# A nanobody against ribonuclease H

The nanobody covered a patch of ribonuclease H formed by helical surface and an adjoining loop. The helical part offered leucines among polar and charged side chains, while the loop displayed a tyrosine, arginines, a histidine and a proline.

Target sequence: MKLILHTDGAARGNPGPAGIGIVIQDEAGTTLAELGEYIGETTNNVAEYRALLRALQEARRLGADSVGIRADSELLVRQVNGQYRVRHPNLVPLHAAVMAELKDFTSFSIAHVPRKENARADALANWALDQTKLAPGKLS

Starting nanobody: QVQLQESGGGLVQAGGSLRLSCAASGSISSIWAMTWYRQAPGKQREWVATMYSNGEKEYASSVEGRFTLSRDNAKNTVYLQMNSLKPEDTAVYYCNLEDPSGDYWGQGTQVTVSS

Computed backbone of the complex, before any changes:
Amino acid sequence: MKLILHTDGAARGNPGPAGIGIVIQDEAGTTLAELGEYIGETTNNVAEYRALLRALQEARRLGADSVGIRADSELLVRQVNGQYRVRHPNLVPLHAAVMAELKDFTSFSIAHVPRKENARADALANWALDQTKLAPGKLS
Amino acid sequence: QVQLQESGGGLVQAGGSLRLSCAASGSISSIWAMTWYRQAPGKQREWVATMYSNGEKEYASSVEGRFTLSRDNAKNTVYLQMNSLKPEDTAVYYCNLEDPSGDYWGQGTQVTVSS
């Protein structure tokens, strides 16, 4: 079974309170899972990676053999494709974890999509942030 | 083949500013990353900041908020604006370009911050 994963990470501040949004669909476009999750204070790029990692874990739980990934982050897409080296200490372990998850799929593809074509995942990430009661200035 | 030329280093008082330039000559692809590293005497080379061809930027935590990347695509040049300089920023600054054709390095430019 091949699943299509739409992922988005959002932070309010960089770093700041962050959320992830995930939409998982089959090839016919049927939504099998949607998830919005607050992930604490972090950066935009960390949130993008954590969204992808969480989506890969859900796809495995749903029994996917193959995944097609759609992400709004060109940096993430190019780092996963090996076009950009990963240097930031906060991204190195996350990239390694994503690559480890990808090894367990028969095949994968990843593509950048414009934010407007990732609107549902973006909405879920922001919804998760809107539900938080995180106090301002706590995480400076 | 690509060649890199760093410039803009020098001596500056603590709290001052410098702007480093890394100019690339030759053919580069549409997908590249340009990185500043620095190396103080007796220390390991340290990652400072990366500009990606899509305009995204990353900074080491020790420089974030003080250093800013920018670029001039017409000149194939990436700039590192260094503000609020500290003696700890004293180093030789190297420019690196990652391109599908290869991994290219400049000669380095000295930055010295006096206390």

All structures here were modelled, and each verdict rests on a computed assessment of the interface, with no affinity ever measured. Residues are numbered sequentially along each chain, without an antibody numbering scheme. Every step mutated the nanobody and was compared with the working design, the best variant up to that point.

At the start, the nanobody's CDR2 lay against target Glu74, Leu75, Arg78 and Tyr84, and CDR1 reached target Arg78, Gln83, Tyr84 and Arg87. CDR3 paired with target Arg85 and Arg87. In the framework, Tyr37 hydrogen-bonded to target Arg87, and Trp47 rested against target Arg87, His88 and Pro89.

## Around the target's Tyr84–His88 loop

Step 1 combined Thr35→Ile in CDR1 with Glu58→Val in CDR2 and was computed to be strongly unfavorable. Thr35 had lain against target Arg87, and Glu58 against target Leu75 and His88. The variant could not be placed reliably, so its contacts were unknown. Both mutations removed polar groups beside polar target side chains, a possible cost that could not be assigned to either alone.

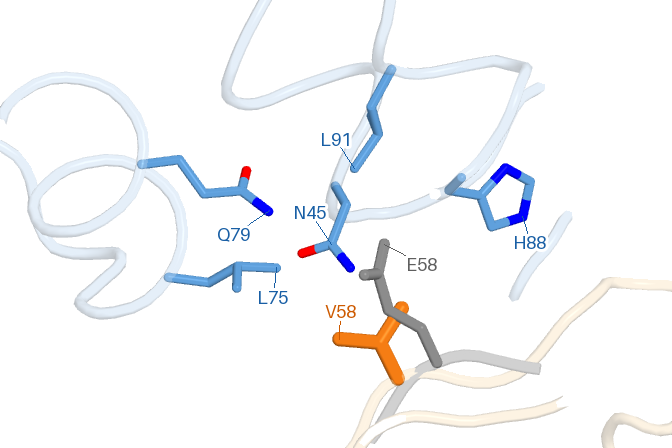
Glu58→Val near target Leu75, Gln79 and His88, with the old side chain in gray, the new one in orange and target residues in blue. Dashes in these pictures mark polar contacts in a single prediction; the text goes by what most predictions agree on, which may be fewer bonds.

In step 2, Trp32→Val and Ala33→Ile in CDR1, with Glu98→Tyr in CDR3, were also computed to be very unfavorable. Trp32 and Ala33 had only grazed target Tyr84, whereas Glu98 had formed salt bridges with target Arg85 and Arg87. No dependable binding mode emerged. A bulky ring may have fitted poorly between the arginines, or the CDR1 changes may have reshaped that loop.

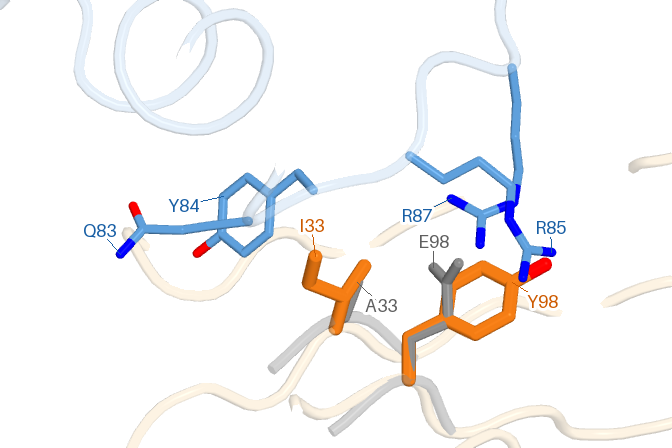
Glu98→Tyr and Ala33→Ile, overlaid on the earlier pose, with target Tyr84, Arg85 and Arg87.

The CDR2 pair Tyr52→Ile and Ser53→Ala, in step 3, was computed to be unfavorable. Tyr52 had nestled against target Leu75 and Tyr84, and Ser53 had hydrogen-bonded to target Arg78 and Tyr84. The variant's position was uncertain, but isoleucine lacks the broad face of an aromatic ring, and alanine has no hydroxyl to make those bonds.

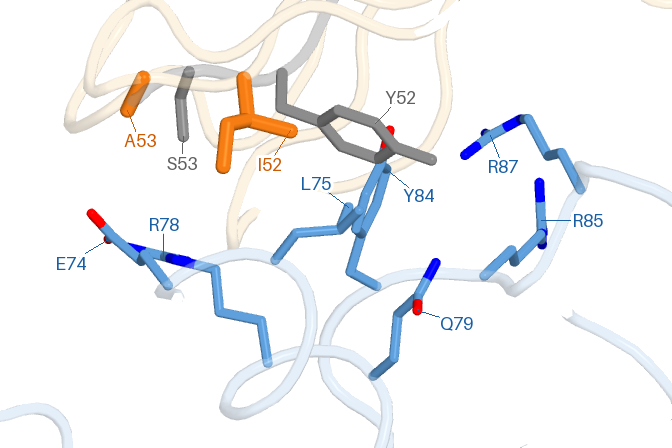
Tyr52→Ile and Ser53→Ala beside target Leu75, Arg78 and Tyr84.

Step 4, Glu98→Gln alone, was computed to be favorable. A neutral amide of similar length replaced the salt bridges to target Arg85 and Arg87 with a hydrogen bond to Arg87. Elsewhere, nanobody Trp32 met target Gln83 and Thr50 met target Arg87, while Ile31 left target Gln83 and Tyr84 and Ser53 lost its bond to target Arg78. Nanobody Glu56 also came close to the like-charged target Glu74. These mixed changes did not clearly explain the gain, though an amide may be cheaper to shield from water than a carboxylate. Gln98 entered the working design.

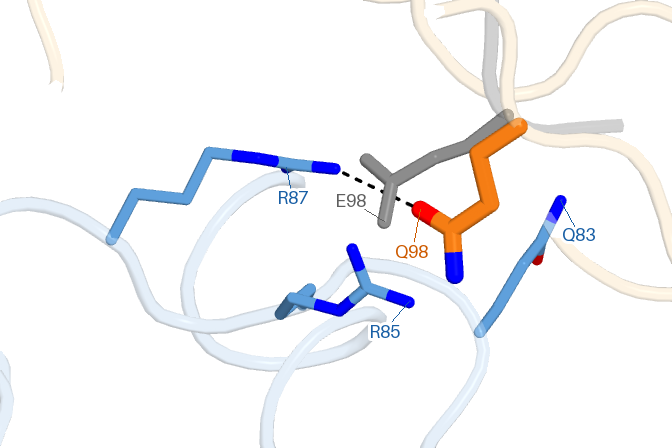
Glu98→Gln with target Gln83, Arg85 and Arg87.

## CDR2 and the target's Glu74–Gln79 helix

For step 5, the CDR2 mutations Thr50→Ser, Tyr52→Arg and Glu56→Arg were computed to be unfavorable by a wide margin. Thr50 had touched target Arg87, and Glu56 had hydrogen-bonded to the backbone of target Leu75. Arginine at 56 could in principle have paired with target Glu74, but the model settled on no clear arrangement. Putting a charge in place of Tyr52, against target Leu75 and Tyr84, may have outweighed any benefit.

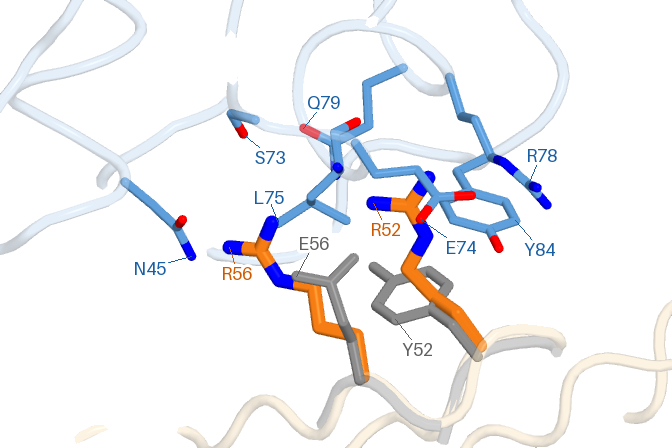
Tyr52→Arg and Glu56→Arg, overlaid on the earlier pose, near target Glu74, Leu75 and Tyr84.

Step 6 brought together Thr50→His, Tyr52→Lys and the CDR3 mutation Asp103→Thr, and was computed to be highly unfavorable. The variant had no trustworthy placement. It gave up the ring at 52 and the acid with which Asp103 had paired with target Arg85, and it put a larger side chain beside target Arg87. Any of these could have contributed.

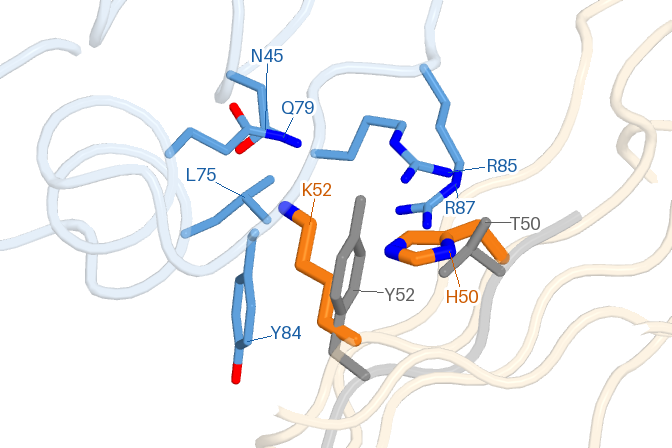
Tyr52→Lys and Thr50→His, overlaid on the earlier pose, with target Leu75, Tyr84 and Arg87.

Asn54→Met and Glu56→Leu, both in CDR2, made up step 7 and were computed to be unfavorable. Asn54 had hydrogen-bonded to target Glu74, while Met54 lay along target Glu74 and Arg78. Leu56 leaned on target Leu75, removing both the charge near Glu74 and the bond to the Leu75 backbone. Nanobody Glu58 also regained contact with target His88. In this background, the nonpolar contact apparently did not repay the lost hydrogen bonds, and neither mutation was kept at this step.

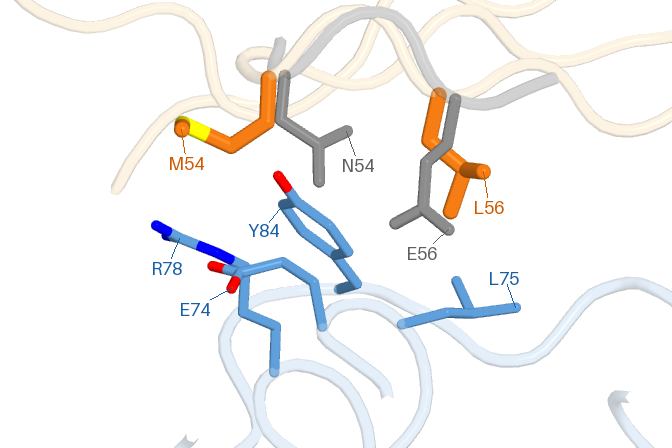
Asn54→Met and Glu56→Leu against target Glu74, Leu75 and Arg78.

A strongly unfavorable result was computed for step 8, comprising Tyr52→Arg, Asn54→Tyr and Tyr59→Ser. Tyr59, in CDR2, had only brushed target His88. The loss of the ring at 52 and the added bulk beside target Glu74 were therefore likelier causes, although the complex was too uncertain to show this.

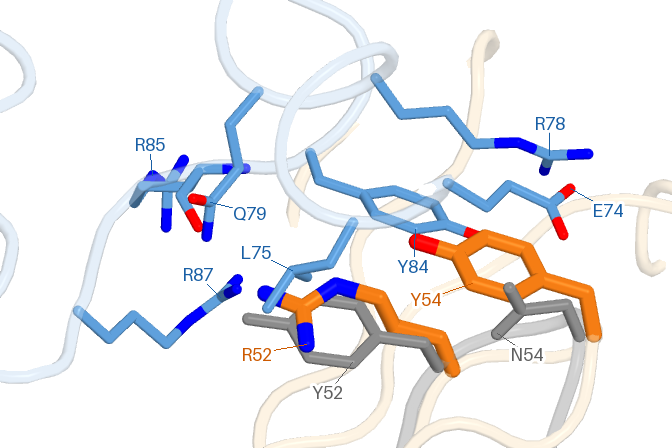
Tyr52→Arg and Asn54→Tyr, overlaid on the earlier pose, near target Glu74, Leu75 and Tyr84.

Step 9 made Trp32→Ser, Asn54→Tyr and Glu58→Trp, which together were computed to be very unfavorable. Serine was probably too short to reach target Gln83 as Trp32 had, and the new rings may have crowded target Glu74 and Leu75. With no reliable model of the complex, these remained conjectures.

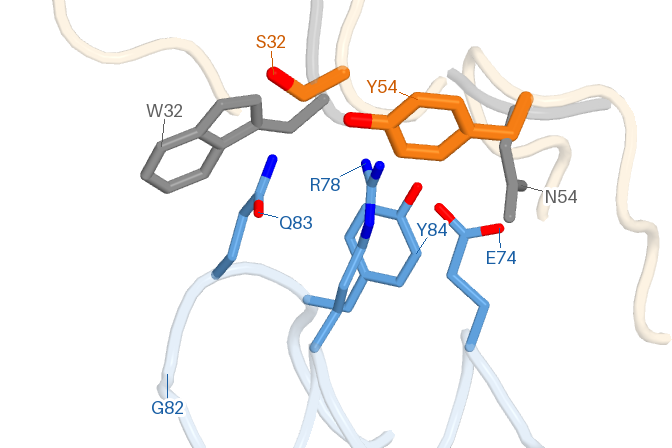
Asn54→Tyr and Trp32→Ser, overlaid on the earlier pose, with target Glu74, Arg78 and Gln83.

With Tyr52→Gln, Glu56→Arg and Tyr59→Val, step 10 was computed to be sharply unfavorable. The nanobody again lacked a well-defined position. Glutamine brought no charge, but neither did it offer a ring to target Leu75 and Tyr84, and Arg56 could not be expected to keep Glu56's bond to the target backbone. The design from step 4 stayed in place.

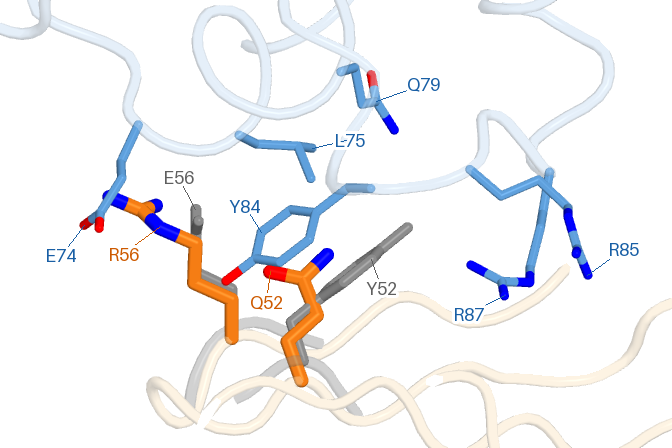
Tyr52→Gln and Glu56→Arg, overlaid on the earlier pose, beside target Glu74, Leu75 and Tyr84.

## The target's Arg78, Gln83 and Arg87

Step 11 joined Trp32→Arg, Thr35→Asp and Asn54→Met and was computed to be strongly favorable. Thr35 had by then been only marginally in contact with target Arg87, whereas Asp35 lay against it and formed a salt bridge. Arg32 preserved the contact with target Gln83. Met54 traded the hydrogen bond to target Glu74 for contact along Glu74 and Arg78, and its backbone bonded to target Tyr84.

Nearby, nanobody Tyr52 gained a hydrogen bond to target Gln79, and Asp103 gained a salt bridge to target Arg87. Gln98 switched from Arg87 to the backbone of target Arg85, Thr50 drew back from Arg87, and Glu56 moved away from target Glu74. Better charge pairing around Arg87 was a plausible explanation, but no mutation was isolated. All three joined the working design.

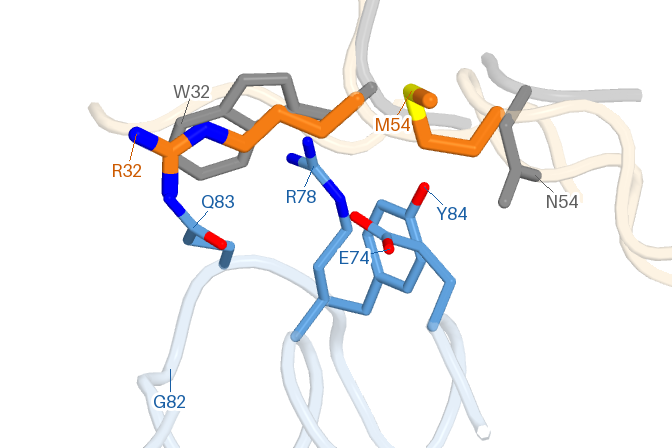
Asn54→Met and Trp32→Arg with target Glu74, Arg78, Gln83 and Tyr84.

In step 12, Arg32→Ser with the reversions Met54→Asn and Gln98→Glu was computed to be heavily unfavorable. Ser32 made no persistent contact in place of Arg32's with target Gln83. Asn54 bonded to target Tyr84 but gave up the contact with target Glu74 and Arg78. Glu98 recovered its salt bridges to target Arg85 and Arg87 while losing the bond to the Arg85 backbone, and nanobody Tyr37 lost its bond to Arg87. With Asp35 and Asp103 present, another acid may have been more than this region could accommodate.

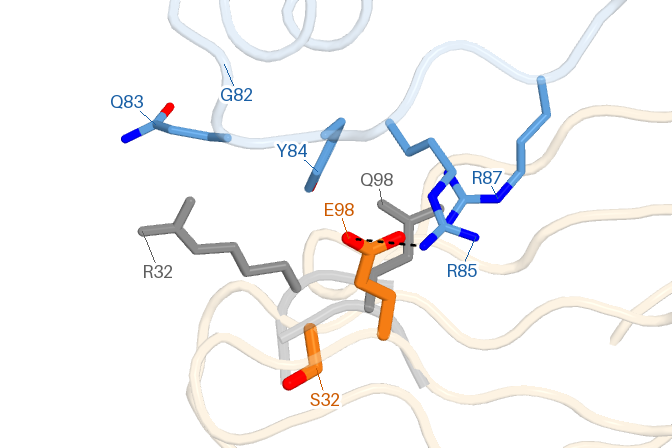
Gln98→Glu and Arg32→Ser near target Gln83, Arg85 and Arg87.

Ser53→Glu and Glu56→Leu were computed to be favorable in step 13. Glu53 kept serine's hydrogen bond to target Tyr84 and reached far enough to form a salt bridge with target Arg78. Leu56 lay against target Glu74, giving up Glu56's contact and backbone bond with target Leu75. The bonds from nanobody Tyr52 to target Gln79 and from Met54 to target Tyr84 disappeared.

In effect, an acid moved from beside a target glutamate to beside a target arginine, which may explain the gain. Both mutations were carried forward. Met54 and Leu56, unfavorable as a pair in step 7, now coexisted in the working design, suggesting that their value depended on the other mutations.

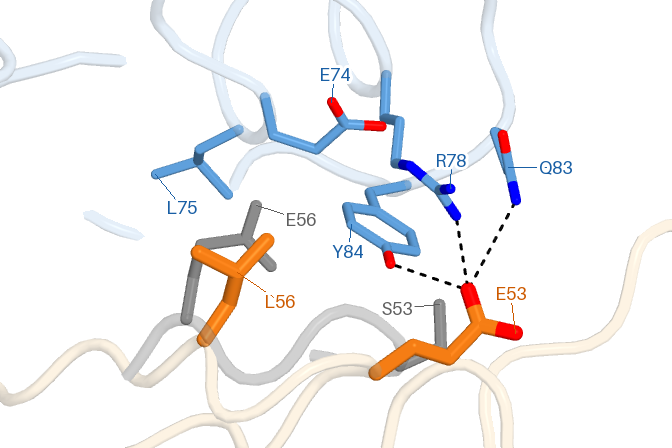
Glu56→Leu and Ser53→Glu with target Glu74, Leu75, Arg78 and Tyr84.

## CDR1 and its neighbors facing the target loop

Step 14, Asp35→Asn with Glu58→Arg, was computed to be markedly unfavorable. Asparagine kept aspartate's shape but lacked the charge for the salt bridge to target Arg87. Arginine reversed the charge beside target Leu75, on a binder facing an already basic patch. The model could not position the variant, and the two effects were inseparable.

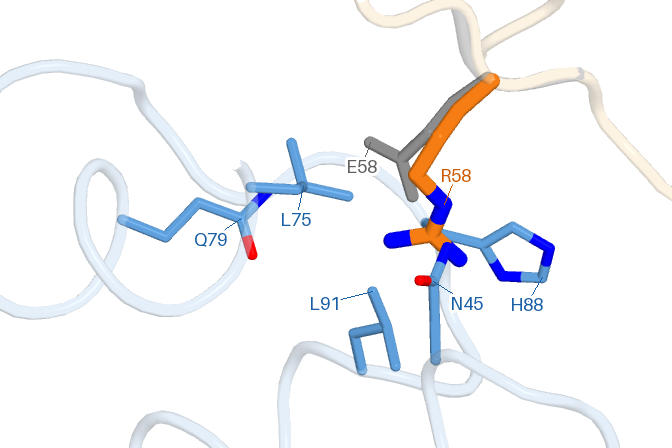
Glu58→Arg, overlaid on the earlier pose, near target Leu75, Gln79 and His88.

The combination Asp35→Thr, Thr50→Asp and Tyr52→Phe was computed to be strongly unfavorable in step 15. It shifted an acid from position 35, paired with target Arg87, to position 50, which had scarcely reached that residue. It also removed the hydroxyl from the ring contacting target Leu75 and Tyr84. The binding mode was unresolved, but an acid at 50 evidently did not rescue this combination.

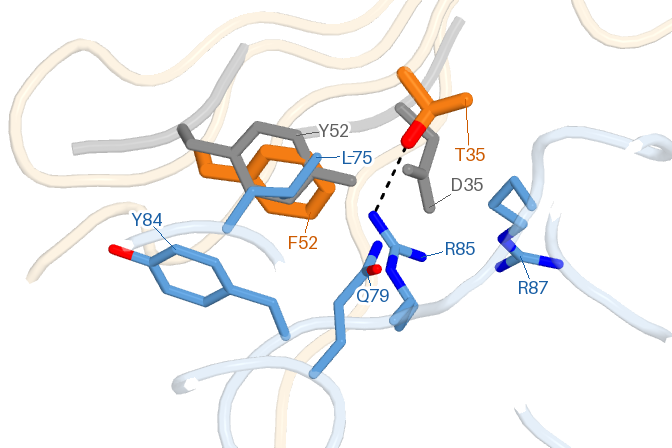
Tyr52→Phe and Asp35→Thr with target Leu75, Tyr84 and Arg87.

Step 16 paired Tyr52→Phe with Gln98→His, and the outcome was computed to be very unfavorable. No reliable complex was obtained. A rigid imidazole may have been unable to reproduce Gln98's bond to the backbone of target Arg85. The Tyr52 hydroxyl may also have mattered, although its bond to target Gln79 was already absent from the working design.

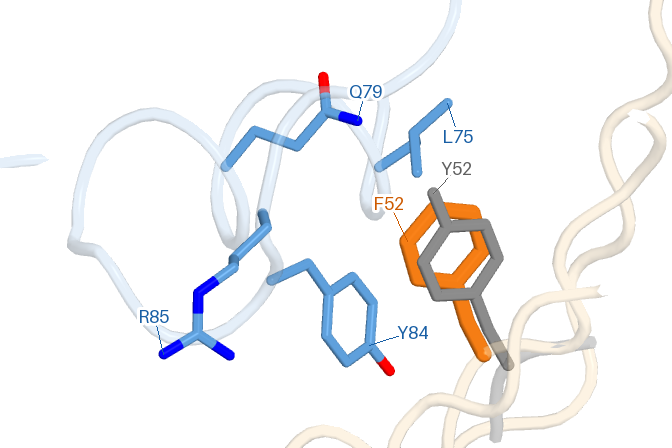
Tyr52→Phe, overlaid on the earlier pose, beside target Leu75, Gln79 and Tyr84.

On its own, Arg32→Phe in step 17 was computed to be strongly unfavorable. Arg32 had only skimmed target Gln83 and Tyr84, and Phe32 made no lasting contact. Nanobody Tyr37 and Asn96 lost their hydrogen bonds to target Arg87, and Glu58 left target Leu75. In exchange, Asp35 gained a salt bridge to target Arg85, and Thr50 bonded to Arg87. Direct contacts at 32 did not explain so large an effect, so the residue may have influenced how the nanobody sat on the target.

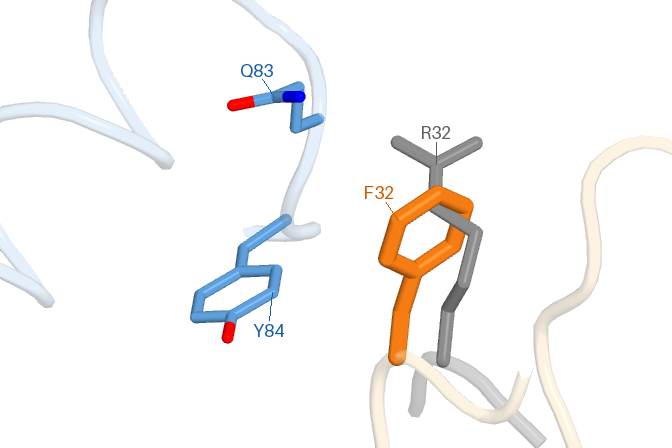
Arg32→Phe near target Gln83 and Tyr84.

## What the target's surface called for

The best design was that of step 13, carrying Trp32→Arg, Thr35→Asp, Ser53→Glu, Asn54→Met, Glu56→Leu and Glu98→Gln. Its interface was modelled with confidence and computed to be much more favorable than the starting one.

Final nanobody: QVQLQESGGGLVQAGGSLRLSCAASGSISSIRAMDWYRQAPGKQREWVATMYEMGLKEYASSVEGRFTLSRDNAKNTVYLQMNSLKPEDTAVYYCNLQDPSGDYWGQGTQVTVSS

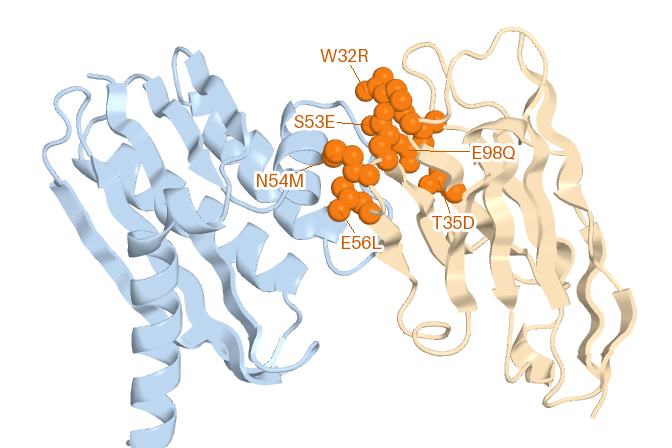
The final complex, with the target in pale blue, the nanobody in pale orange and side chains that differ from the start as orange spheres.

The predictions favored well-placed acids against the target's arginines: nanobody Asp35 against Arg87, Asp103 against Arg85 and Arg87, and Glu53 against Arg78. Neutral polar groups completed this network, with Tyr37 and Asn96 bonding to target Arg87, and Gln98 and the Asp99 backbone bonding to target Arg85. At position 98, glutamine was preferred to glutamate even though glutamate made salt bridges.

Nonpolar contact came from nanobody Tyr52 against target Leu75 and Tyr84, and from the unmutated Trp47 against target Arg87, His88 and Pro89. Flexible, nonpolar Met54 and Leu56 lay against target Glu74, though they were favored only in company with other changes.

The predictions argued against replacing Tyr52, removing the acid at 35, or changing Glu58 beside target Leu75, with the caveat that each was tried only alongside other mutations. They also disfavored phenylalanine in place of Arg32, a position that mattered despite its slight contact with the target.